Scientist: What is the starting design, and how does it sit on its target?

The target is a DUF2642 domain-containing protein from Paenibacillus, or possibly one domain of it: MRYVDWLQGFIGSETEVTISGDVIVGTLTEVGDGTITLEVPPIIYGPPTNTAIIPLRSIEFVRVVSS

The starting design is a helical minibinder of 94 residues: QNALSKLDLALLALLILMSTESVEDMEHAFELMLEVAEEEGDEELIRLVREIYEKFKEAAKEDEEEAREVIASNRATLRRIRELFIELIDEEQQ

Structure prediction before any mutation:
Amino acid sequence: MRYVDWLQGFIGSETEVTISGDVIVGTLTEVGDGTITLEVPPIIYGPPTNTAIIPLRSIEFVRVVSS
Amino acid sequence: QNALSKLDLALLALLILMSTESVEDMEHAFELMLEVAEEEGDEELIRLVREIYEKFKEAAKEDEEEAREVIASNRATLRRIRELFIELIDEEQQ
């Protein structure tokens, strides 16, 4: 489907997601089951990988930053 | 390859529509939302999406700034569309 191709173009893009005034920034890796999945960059002294699974209904604003 | 829910895709498309400056992306988002609304058979959702999309297409004939203004001027309707997609998602989970 042509529209899946369009949305797949955003996979791998840096994405800002605003939830009740909080902003989560990460790489968009998956959309499904009423959620989107962001891979959040590791903090130098933090966990090596962080995955944020965000309910679409909780999102006020999605901004896809240029790749 | 994930199996992506059509309703999830439509809701994401709407969220992108509300934030993007790309008229081309706006057009893709409208087409995705309308396709999903028609497949769901939700008459109110179809009417609302179609109404804004027609305004968008008319404005885009003039210039891109006019098209962007359609999105900005119809936030209440876009919020209603968001609510309707969310209701359909909730019904699917029931």

Colleague: All structures and binding outcomes here are computed, not measured. The binder's first helix lays L9, L11, L12, L15 and I16 across a hydrophobic surface that includes target L7, F10, V31, L56, I59 and V62. Its second helix covers target Y3 and W6, and its fourth reaches the region around target R57.

Scientist: Binder D90, in the fourth helix, forms a salt bridge with target R57. What does D90->E do?

Colleague: Predicted binding is unchanged. The longer glutamate makes the same salt bridge, so either acid seems to serve. The starting design remains the running best.

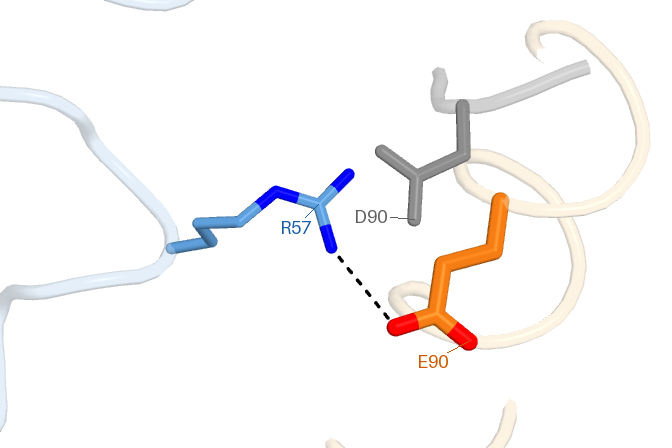
D90->E beside target R57, with the old side chain in gray, the new one in orange and target residues in blue. These views use one predicted model apiece and draw its polar contacts as dashes; the text goes by what most predictions agree on, which may be fewer bonds.

Scientist: Binder S19, in the first helix, rests against target F61 and hydrogen-bonds to the backbone of V62. What about S19->G?

Colleague: That is predicted to boost binding greatly, and it becomes the running best. G19 only grazes target F61, V62 and R63, but binder L15 now meets F61 and forms a backbone-to-backbone hydrogen bond with V62. Removing the side chain probably lets the helix settle closer to this strand.

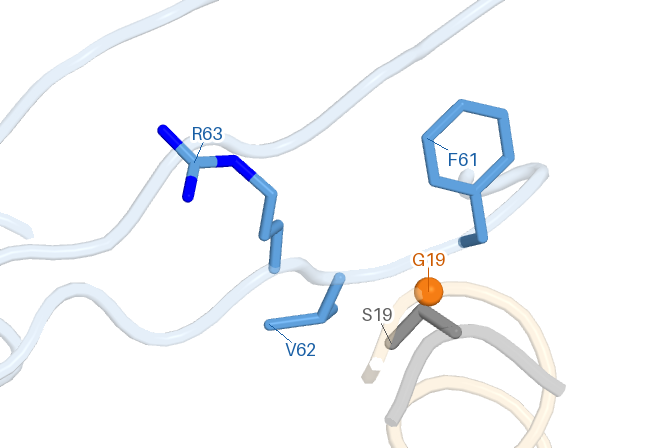
S19->G with target F61, V62 and R63.

Scientist: Binder Q1 brushes target D33, L11 lies against target L56, and A29 against target W6. How do Q1->K, L11->Q and A29->E fare together?

Colleague: Predicted binding is sharply reduced. The binder shifts, none of the new residues holds a contact, and binder D25 loses its hydrogen bond to target W6. Putting polar groups at hydrophobic contacts is a likely cause, though the changes cannot be separated.

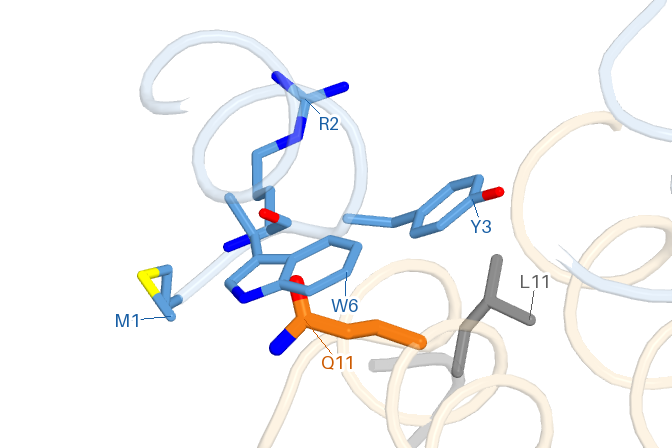
L11->Q with target M1, R2, Y3 and W6, the old binder overlaid on the new pose.

Scientist: Binder L15 touches target I59, F61 and V62, A29 touches target W6, and L32 spans target Y3, W6 and L7. What happens with L15->V, A29->W and L32->Y?

Colleague: The variant is predicted to diminish binding greatly. V15 keeps the leucine's contacts, but W29 meets target F10 instead, Y32 retains only target Y3, and binder D25 leaves target W6. The larger rings may crowd the second helix away from that tryptophan.

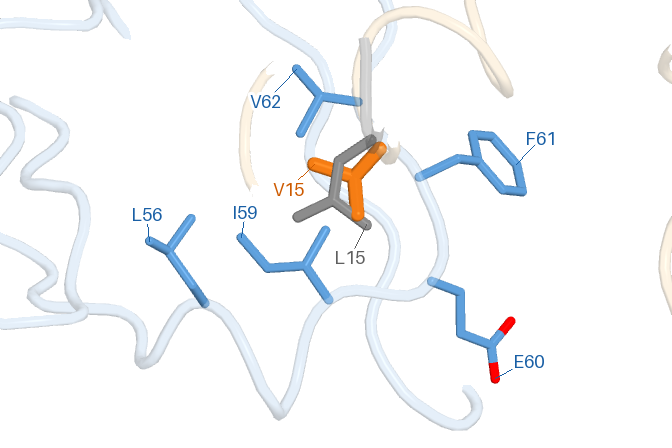
L15->V with target L56, I59, E60, F61 and V62.

Scientist: Take G19->K, R82->E and I89->P. Binder G19 skims the strand around target V62, R82 hydrogen-bonds to the backbone of target R57 and I59, and I89 just reaches R57.

Colleague: Predicted binding is much reduced, and the placement is too uncertain to read contacts from. Lysine could crowd the strand, glutamate cannot donate arginine's hydrogen bonds, and proline disrupts helices. Any of these might contribute.

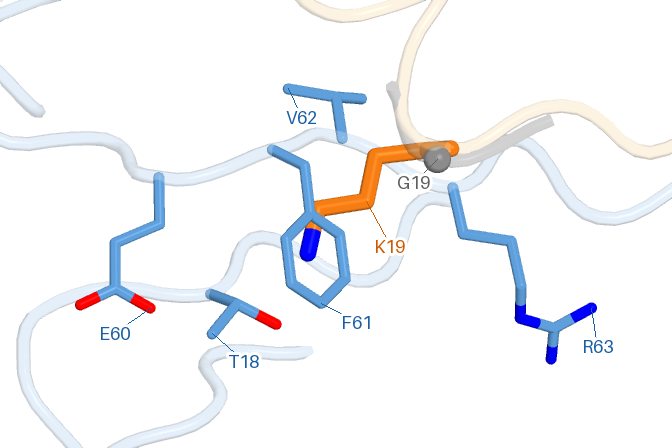
G19->K with target T18, E60, F61, V62 and R63, the variant overlaid on the earlier pose.

Scientist: Binder N2, in the opening loop, hydrogen-bonds to target D33. What does N2->R bring?

Colleague: Predicted binding stays about level. The arginine forms a salt bridge with D33, perhaps just trading one polar contact for another of similar value. The running best still carries only S19->G.

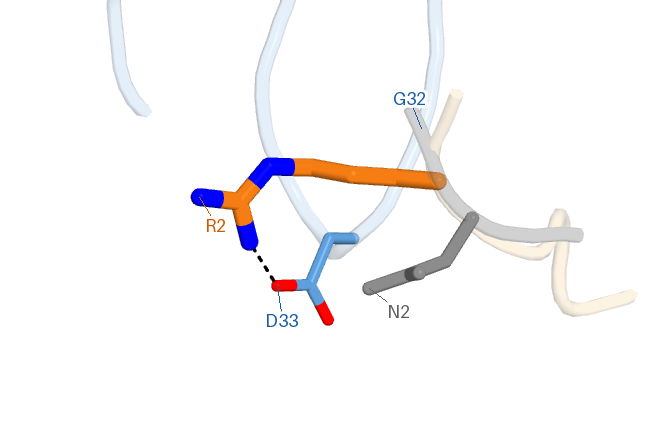
N2->R with target G32 and D33.

Scientist: What about Q1->S, L9->Q and E91->K? Binder Q1 brushes target D33, L9 touches target L7, and E91 has no lasting contact.

Colleague: Predicted binding is improved, and all three enter the running best. Q9 touches target Y3 as well as L7, S1 grazes target E30 and D33, and K91 stays clear. Binder L15 also regains side-chain contact with target V62. Glutamine may suit the rim of the hydrophobic patch, but no single change can take the credit.

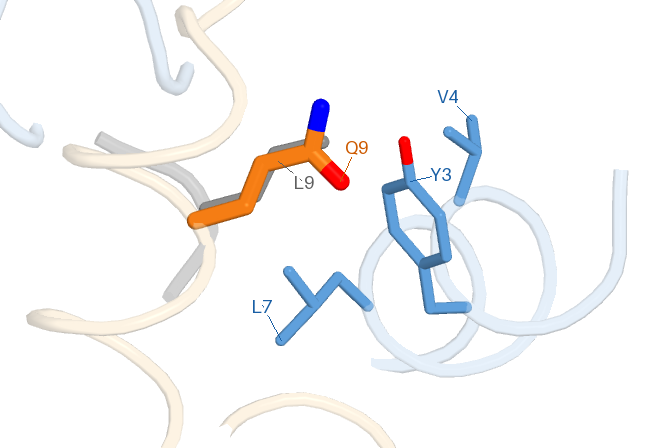
L9->Q with target Y3, V4 and L7.

Scientist: Binder L12 nestles among target L7, I36 and L56. How does L12->F compare?

Colleague: It leaves predicted binding essentially unchanged, so leucine stays. The ring keeps those partners and adds target V31 and V62. There appears to be room for it, but wider contact need not mean a better fit.

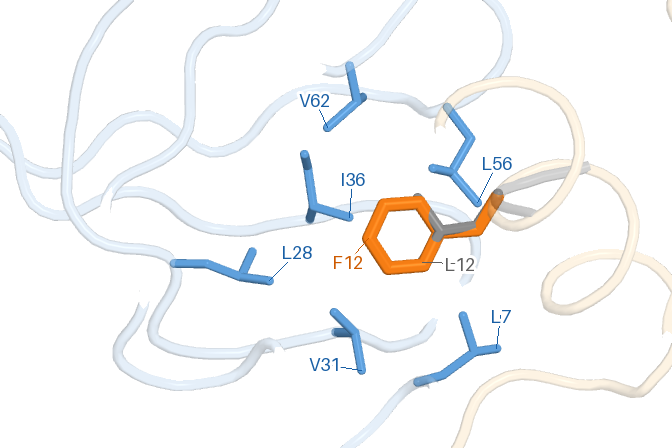
L12->F with target L7, L28, V31, I36, L56 and V62.

Scientist: Consider L15->K, L32->K and E35->K. Binder L15 now touches target L56, I59, F61 and V62, L32 covers target Y3, W6 and L7, and E35 touches Y3.

Colleague: Together they are predicted to diminish binding. K15 hydrogen-bonds to the backbone of target I59, while binder R82 loses its own bond there. K32 abandons the hydrophobic patch for a salt bridge with target D5, and K35 makes no lasting contact. The new polar links apparently fail to repay the lost packing.

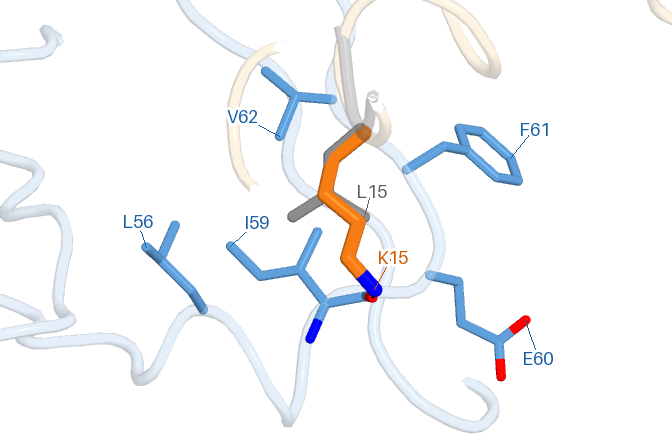
L15->K with target L56, I59, E60, F61 and V62.

Scientist: Binder D8 lies against target L56, L12 against target L7, I36 and L56, and R82 bonds to the target backbone. What follows from D8->M, L12->V and R82->S?

Colleague: A large reduction in predicted binding. M8 adds target D33 and G34, V12 exchanges target I36 for V31, and S82 loses touch with the target. Binder L4 also leaves target V31 and G32. Shortening the side chains at 12 and 82 plausibly weakens both anchors.

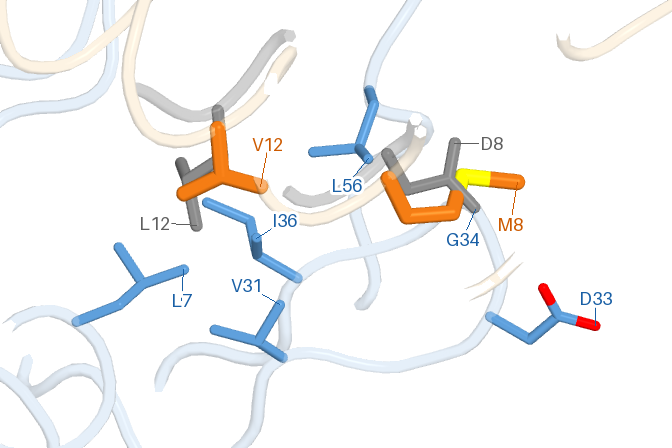
L12->V and D8->M with target L7, V31, D33, G34, I36 and L56.

Scientist: And L12->R, A13->K and I89->M? Binder L12 occupies that same hydrophobic site, A13 touches target W6, and I89 grazes target R57.

Colleague: Predicted binding is heavily reduced, with no reliable placement for the binder. Long charged side chains at 12 and 13 would be costly to bury, though that is an inference from the earlier pose.

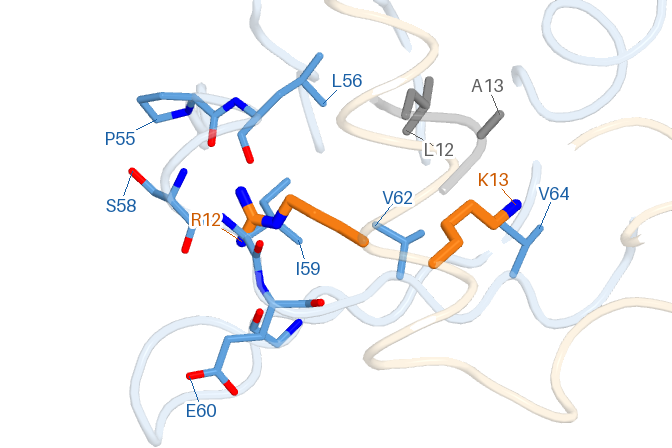
L12->R and A13->K with target T18, P55, L56, S58, I59, E60, V62 and V64, the variant overlaid on the earlier pose.

Scientist: Binder S1 skims target E30 and D33, D8 touches target L56, and A29 touches target W6. What do S1->G, D8->E and A29->K do?

Colleague: They are predicted to diminish binding. G1 loses contact, while E8 and K29 keep the old partners. However, binder D25 separates from target W6. It does so in every variant that enlarges A29, which suggests that space there is limited.

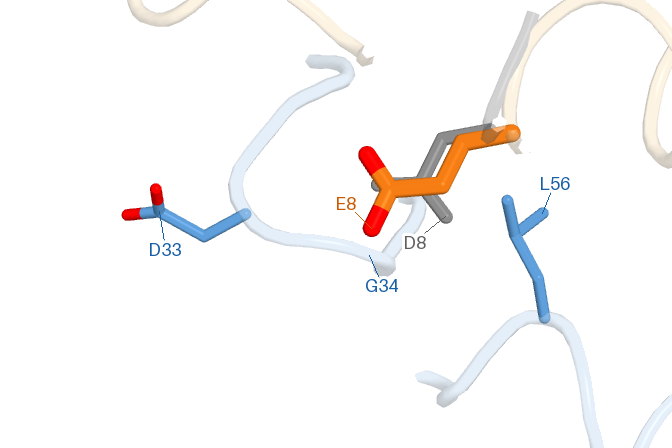
D8->E with target D33, G34 and L56.

Scientist: Binder I89 makes only glancing contact with target R57. What about I89->F alone?

Colleague: Predicted binding is reduced. The ring also only grazes R57. Elsewhere, small rearrangements include binder L12 trading target I36 for V31, but the contacts offer no clear explanation.

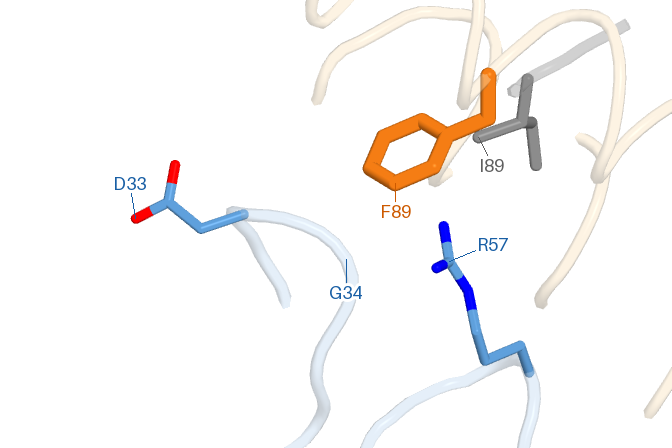
I89->F with target D33, G34 and R57.

Scientist: Take K6->Y, D25->L and R82->A. Binder K6 has no lasting contact, D25 hydrogen-bonds to target W6 and touches F10, and R82 holds the backbone of target R57 and I59.

Colleague: This combination reduces predicted binding. Y6 reaches target Y3, L25 lies against target W6 and F10 without the hydrogen bond, and A82 touches nothing. Binder R79 picks up the backbone of target E60, seemingly without compensating. Losing R82 is a reasonable suspect, since every variant replacing it falls behind, though always alongside other changes.

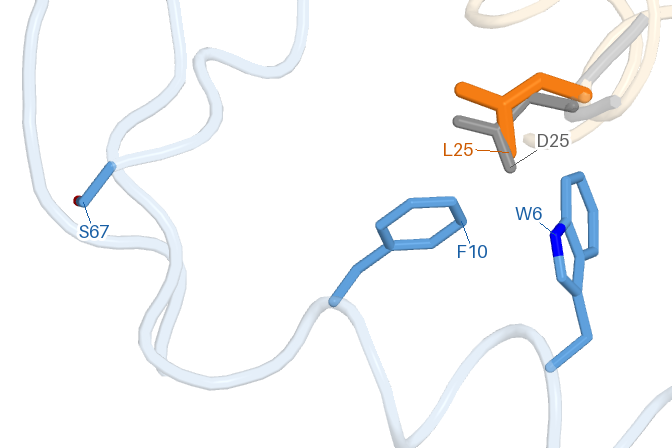
D25->L with target W6, F10 and S67.

Scientist: In the running best, binder N2 rests against target D33. What does N2->R do in this setting?

Colleague: Again, predicted binding is unchanged, and the change is not kept. The arginine forms a salt bridge with D33 but also comes near the target's own R2, so attraction and repulsion may offset each other.

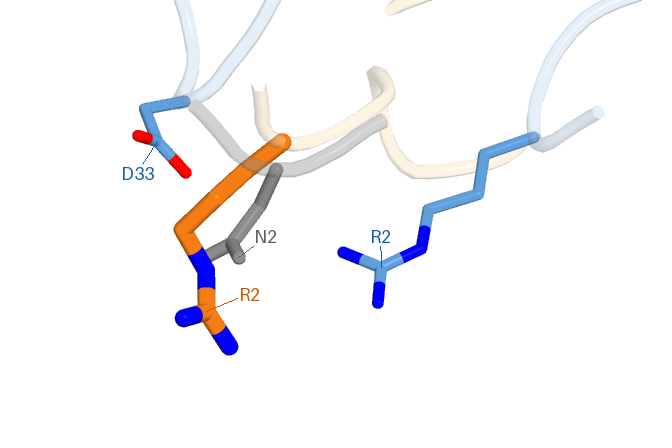
N2->R with target R2 and D33.

Scientist: How about N2->R with D8->E and D25->I? Binder N2 touches target D33, D8 touches target L56, and D25 meets target W6 and F10.

Colleague: The variant is predicted to boost binding and becomes the running best. Binder R2 hydrogen-bonds to target D33 through its backbone, E8 only brushes target G34 and L56, and I25 lies against target F10. Binder L4 gains target G34. A better-seated loop and a hydrophobic neighbor for F10 may help, and the hydrogen bond to target W6 appears dispensable. Still, N2->R alone is neutral, and D8->E also occurs in a variant that falls behind, so the credit stays shared.

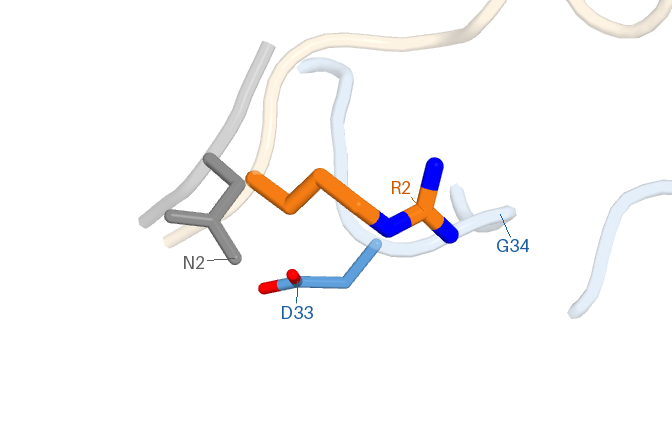
N2->R with target D33 and G34.

Scientist: Which design is best overall?

Colleague: That one, carrying Q1->S, N2->R, D8->E, L9->Q, S19->G, D25->I and E91->K. Its predicted binding is greatly improved over the start, and its interface is modelled with confidence.

Its sequence is: SRALSKLEQALLALLILMGTESVEIMEHAFELMLEVAEEEGDEELIRLVREIYEKFKEAAKEDEEEAREVIASNRATLRRIRELFIELIDKEQQ

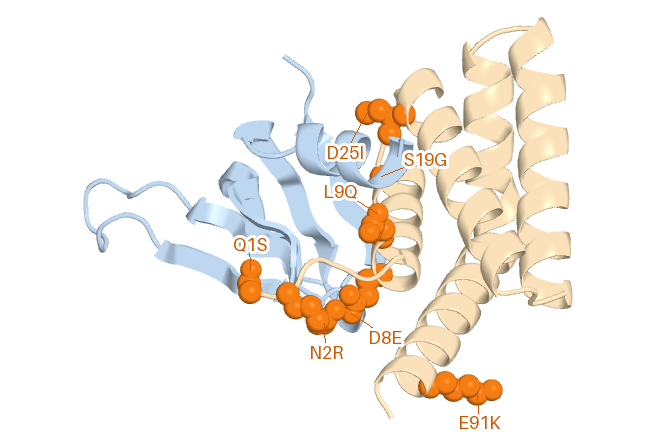
The final complex, with the target in pale blue, the binder in pale orange and side chains that differ from the start as orange spheres.

Scientist: So what does this target want from a binder?

Colleague: The predictions favor a hydrophobic center: leucines at binder 11 and 15 against target L56, I59 and F61, leucine or phenylalanine at 12 near target L7 and I36, and L32 over target Y3, W6 and L7. Binder L4 lies by target V31, and I16 and I25 cover target F10.

The clearest single gain is glycine at binder 19, which seems to let the backbone of L15 bond to target V62. Alanine looks preferable at binder 13 and 29, near target W6. Polar groups suit the edges, with binder R82 reaching the backbone of target R57 and I59, and either acid at 90 pairing with R57.

The predictions disfavor charges in the hydrophobic center, bulk at binder 19 or 29, phenylalanine at 89 and the loss of R82, although most of those warnings rest on combined changes.